Student: The target is an allene oxide cyclase barrel-like domain-containing protein: MSKVTNSGTGDTSGLPELSILDGRHRLAVHGLTIHQDSFTIRYTITPPLPGGDDEASILLFLEAEDDLGRTYSDWGGAFGRSPDGTHTDGSITGQPAVAAGAGEIRARITFLRDGEEFPYALTLPLP

The starting binder is a nanobody, numbered sequentially along its chain: QVQLVESGGGLVQPGGSLRLSCAASGFSFADSSYLDLGWFRQAPGQGLEAVAAIFGSDGSTYYADSVKGRFTISRDNSKNTLYLQMNSLRAEDTAVYYCAAVRYYPGRGRFLLLYWGQGTLVTVSS

Where do they meet?

Tutor: Every structure and binding outcome here is a computational prediction, not a measurement. The binder's CDR3 loop runs along a target strand, where binder Phe111 and Leu113 form backbone hydrogen bonds to the stretch from Gly77 to Phe79. From the binder's framework, Phe40 and Leu48 rest on target Ala78, and Trp116 lies against target Arg81 to Pro83.

Student: In the first round, does F111L leave affinity intact?

Tutor: No, predicted affinity drops. Binder Phe111 pairs with the backbone of target Gly77 and Phe79, and with leucine no reliable pose emerges. Leucine has the same backbone groups, so the ring probably helps seat this segment. The starting design remains the baseline, our best so far.

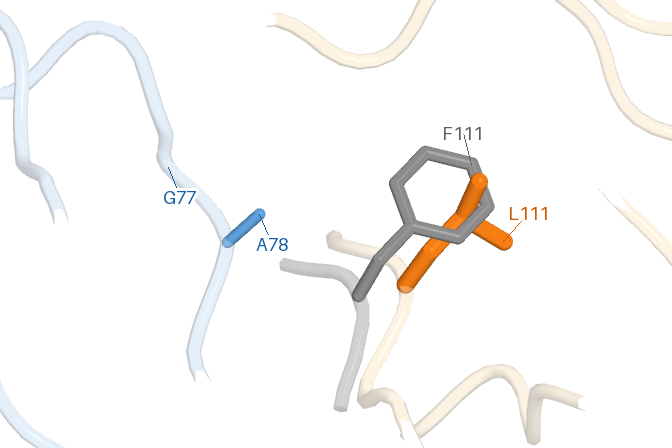
F111L is overlaid on the earlier pose, with the old side chain gray, the new one orange, and target Gly77 and Ala78 blue. Dashes in these pictures mark polar contacts in a single prediction; the description keeps to bonds found in a majority of the models.

Student: Does L113Y reduce the binder's hold?

Tutor: Yes, the predicted hold is reduced. Binder Leu113 both hydrogen-bonds to target Phe79 and packs against it. The variant's placement is uncertain, but tyrosine may be too bulky here.

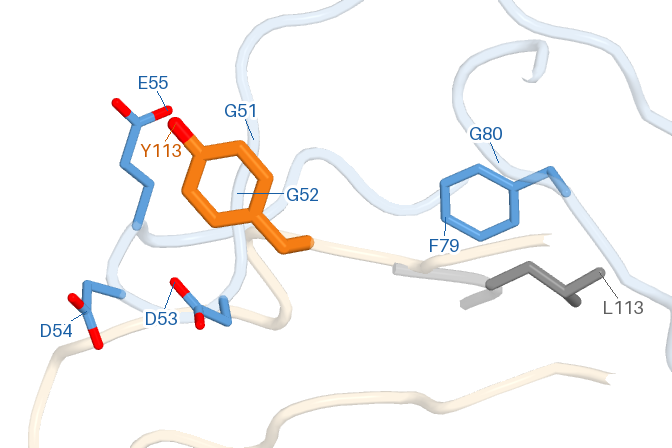
L113Y is overlaid on the earlier pose near target Asp53, Phe79 and Gly80.

Student: Could Y105A with L112F cost some grip?

Tutor: Yes, the modelled grip loosens. Binder Tyr105 hydrogen-bonds to target Ser57 and touches Leu59, while binder Leu112 meets target Phe79. Alanine lacks tyrosine's ring and hydroxyl, but with two substitutions and no dependable pose, neither can be singled out.

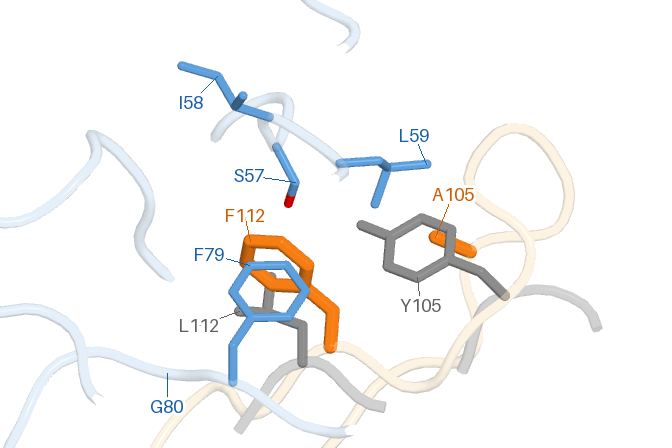
Y105A and L112F are overlaid on the earlier pose near target Ser57, Leu59 and Phe79.

Student: Does G109N make the association less stable?

Tutor: No, it is predicted to be far more stable. Binder Gly109 only grazes target Gly76 and Gly77, whereas Asn109 forms a backbone hydrogen bond with Gly77. Binder Arg110 also gains contacts with both glycines. Asparagine is less flexible than glycine and may steady the loop for strand pairing. This becomes the baseline.

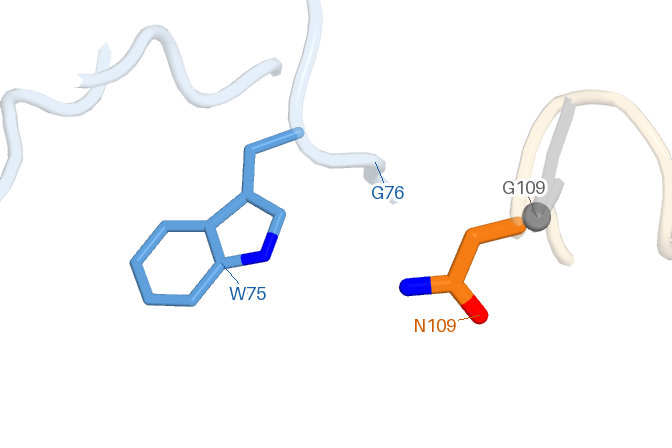
G109N is shown beside target Trp75 and Gly76.

Student: Explain what Y115D does to binding.

Tutor: It leaves predicted binding about the same. In this baseline, binder Tyr115 only brushes target Asp53, and aspartate finds no lasting contact, so little seems to be at stake. Tyrosine stays.

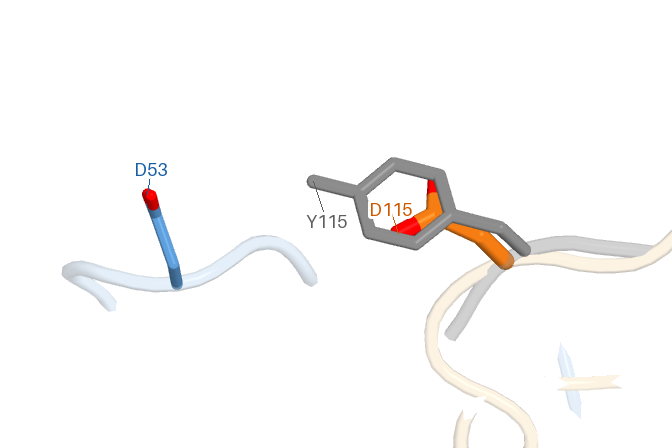
Y115D is shown beside target Asp53.

Student: Does R110L leave affinity intact?

Tutor: Predicted affinity actually rises sharply. Binder Arg110 makes a salt bridge with target Asp74 and hydrogen-bonds to the backbone of Leu60 and Gly76. Leucine gives those up, keeps the packing against target Gly77 and Phe79, and adds Leu59. This largely nonpolar patch probably suits a compact hydrocarbon better than a charge that must shed water. R110L joins the baseline.

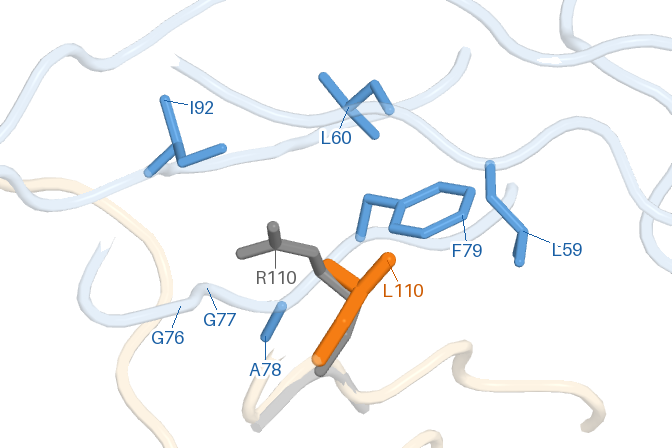
R110L is shown among target Leu59, Gly77 and Phe79.

Student: Do L110W and L112I together reduce the hold?

Tutor: Yes, the computed hold is much weaker. Binder Trp110 reaches target Leu60, Ala78 and Ile92 but leaves Leu59. Binder Ile112 still meets target Phe79, yet binder Phe111 and Leu113 lose their packing. The pair may disturb its neighbours, so both leucines stay.

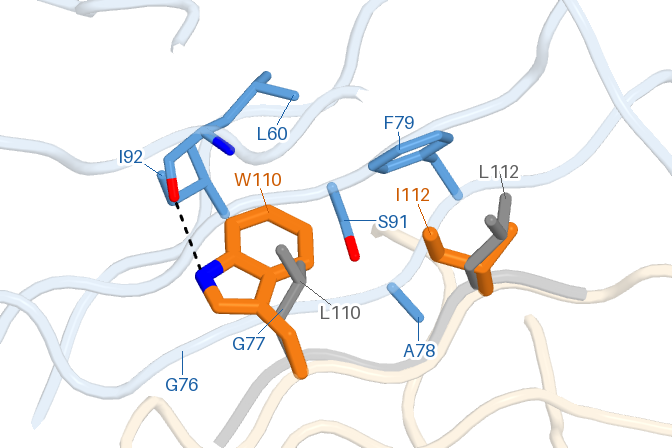
L110W and L112I are shown near target Leu60, Phe79 and Ile92.

Student: Could L113F cost some grip?

Tutor: Yes, the predicted grip loosens greatly. The fit of binder Leu113 against target Phe79 gives way to an uncertain pose. Since tyrosine also fares poorly, the ring seems a likelier problem than its hydroxyl.

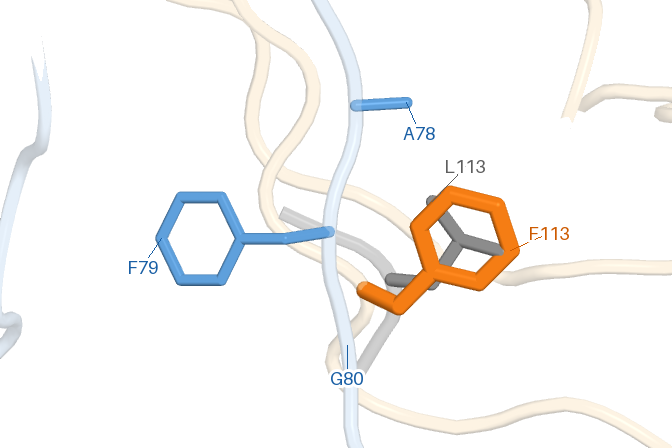
L113F is shown beside target Ala78, Phe79 and Gly80.

Student: Does F111N make the association less stable?

Tutor: Yes, far less stable in the prediction. In this baseline, binder Phe111 covers target Ala78 as well as pairing with the strand. The variant has no convincing placement, perhaps because a small polar amide cannot replace that cover.

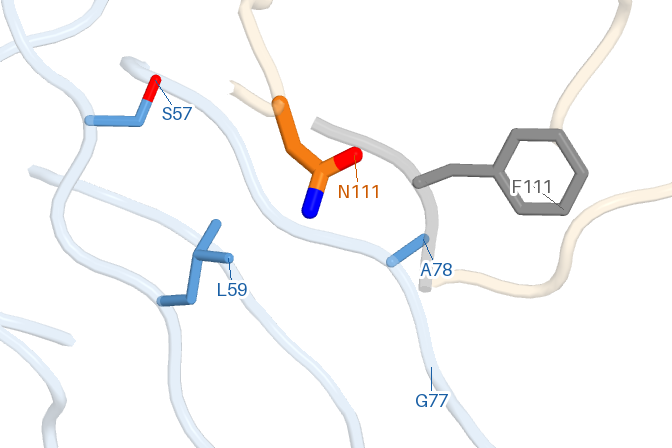
F111N is overlaid on the earlier pose near target Gly77 and Ala78.

Student: Explain what L112W does.

Tutor: It severely impairs predicted binding. Binder Leu112 rests against target Phe79, and with tryptophan the complex cannot be placed reliably. The double ring may need more room than this spot offers.

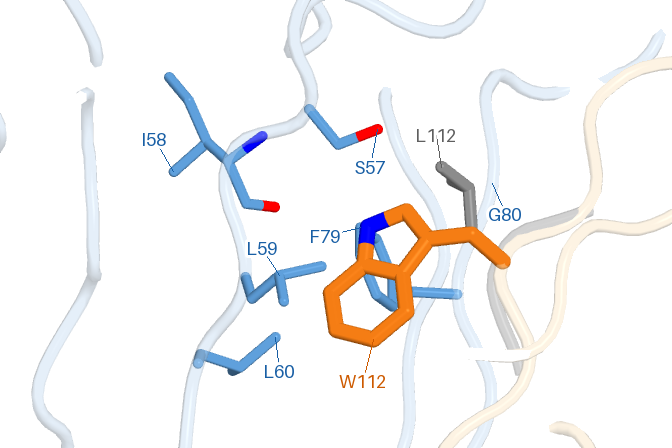
L112W is overlaid on the earlier pose near target Leu59 and Phe79.

Student: Does L113N leave affinity intact?

Tutor: No, expected affinity falls steeply, and no trustworthy pose remains. Asparagine is close to leucine in size, which suggests that packing against target Phe79 also needs a nonpolar surface.

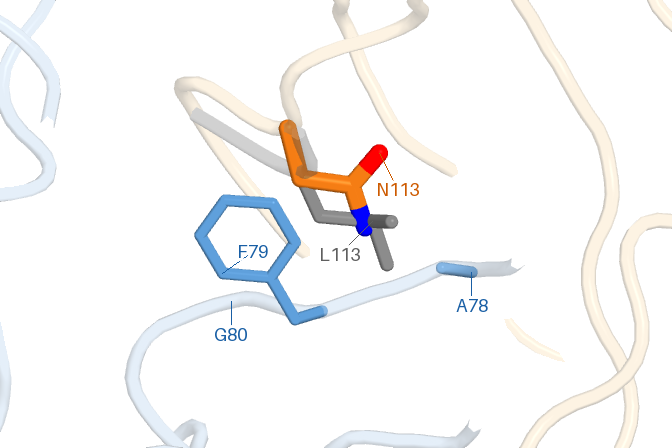
L113N is overlaid on the earlier pose near target Ala78, Phe79 and Gly80.

Student: Does L112Y reduce the hold?

Tutor: Yes, the modelled hold is greatly reduced. Tyrosine keeps leucine's contact with target Phe79 and adds Gly80, but the binder shifts, and its Trp116 loses packing against target Arg81 and Ser82. Making room for the ring apparently costs contacts elsewhere.

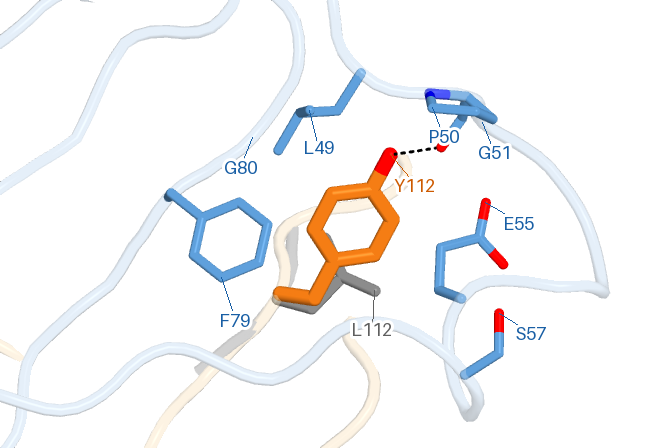
L112Y is shown near target Ser57, Phe79 and Gly80.

Student: Could F111L with L113I cost some grip?

Tutor: Yes, a great deal of predicted grip. Binder Phe111 and Leu113 lie against target Ala78 and Phe79 respectively, while the variant's arrangement is unclear. F111L alone is unfavorable in the starting design, so this round cannot establish isoleucine's share.

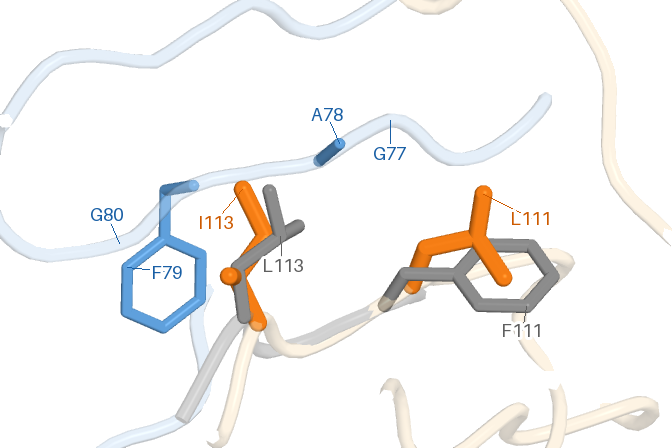
F111L and L113I are shown along target Gly77 to Gly80.

Student: Do F111W and L114R make the association less stable?

Tutor: No, the computed association becomes more stable. Binder Trp111 preserves phenylalanine's backbone bonds and its contact with target Ala78. Where binder Leu114 simply touches target Asp53, Arg114 forms a salt bridge with it and hydrogen-bonds to the backbone of target Gly52. A positive charge plausibly suits this acidic loop, though neither substitution is tested alone. Both enter the baseline.

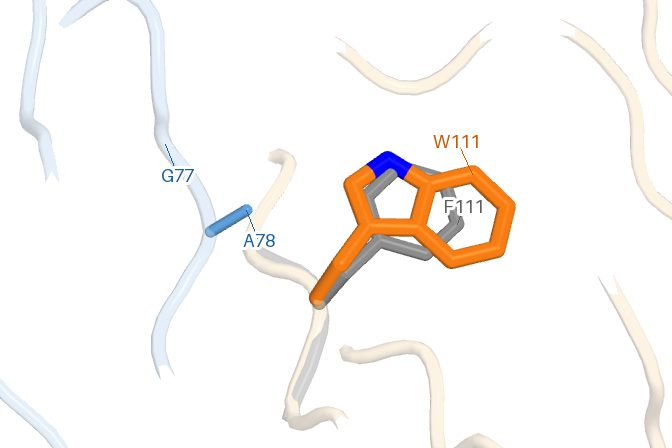
F111W is shown beside target Gly77 and Ala78.

Student: Explain what L113V does.

Tutor: It strongly impairs predicted binding. Valine retains both kinds of contact with target Phe79, so the local contacts don't explain the drop. Elsewhere, binder Arg114 loses its salt bridge, and binder Leu48 and Tyr115 lose packing. The shorter, beta-branched side chain may alter how the loop sits.

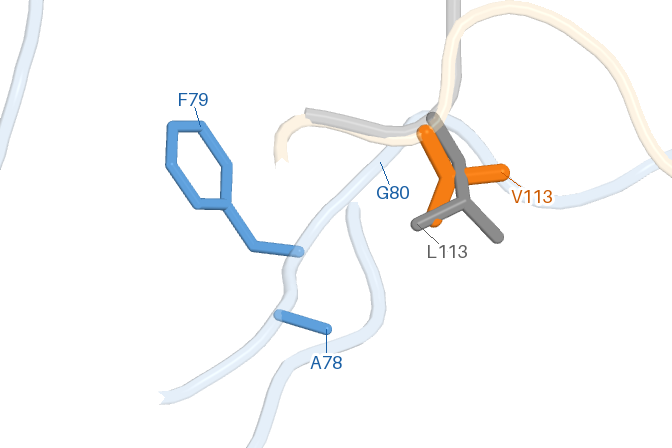
L113V is shown beside target Ala78, Phe79 and Gly80.

Student: Does L113S leave affinity intact?

Tutor: No, predicted affinity drops sharply, and the pose is unresolved. Small, polar serine presumably cannot supply leucine's packing against target Phe79. The baseline stands.

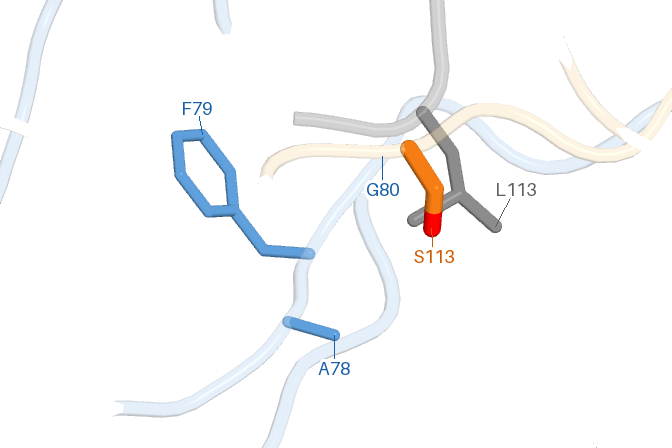
L113S is overlaid on the earlier pose near target Ala78, Phe79 and Gly80.

Student: Which design is best overall?

Tutor: The one carrying G109N, R110L, F111W and L114R, which has a confidently modelled interface and is predicted to bind far better than the start: QVQLVESGGGLVQPGGSLRLSCAASGFSFADSSYLDLGWFRQAPGQGLEAVAAIFGSDGSTYYADSVKGRFTISRDNSKNTLYLQMNSLRAEDTAVYYCAAVRYYPGRNLWLLRYWGQGTLVTVSS

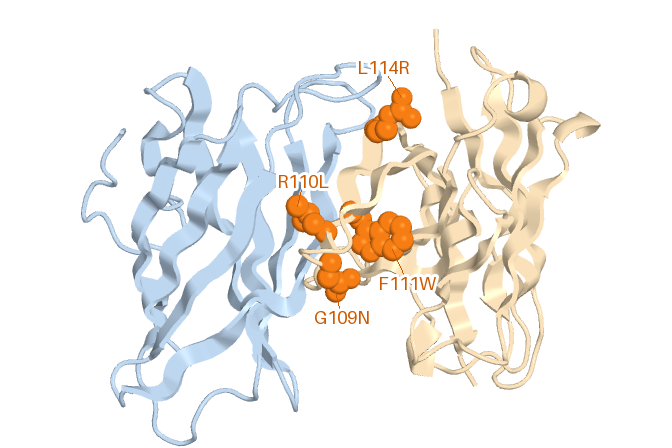
The final complex is shown with the target pale blue, the binder pale orange, and side chains that differ from the start as orange spheres.

Student: What does this target want from a binder?

Tutor: The predictions favor a CDR3 whose positions 109, 111 and 113 pair with the backbone of target Gly77 and Phe79. On the binder, they prefer asparagine to glycine at 109, an aromatic at 111 over target Ala78, and leucines at 110, 112 and 113 around target Phe79. Binder Arg114 facing target Asp53 is favored, at least alongside Trp111. Binder Tyr105 and framework Phe40, Leu48 and Trp116 flank this core.

They disfavor leucine or asparagine at binder position 111, bulky rings at 112, and aromatic, polar or shorter side chains at 113. At 110, a well-fitting nonpolar side chain is expected to serve better than arginine, even at the price of a salt bridge.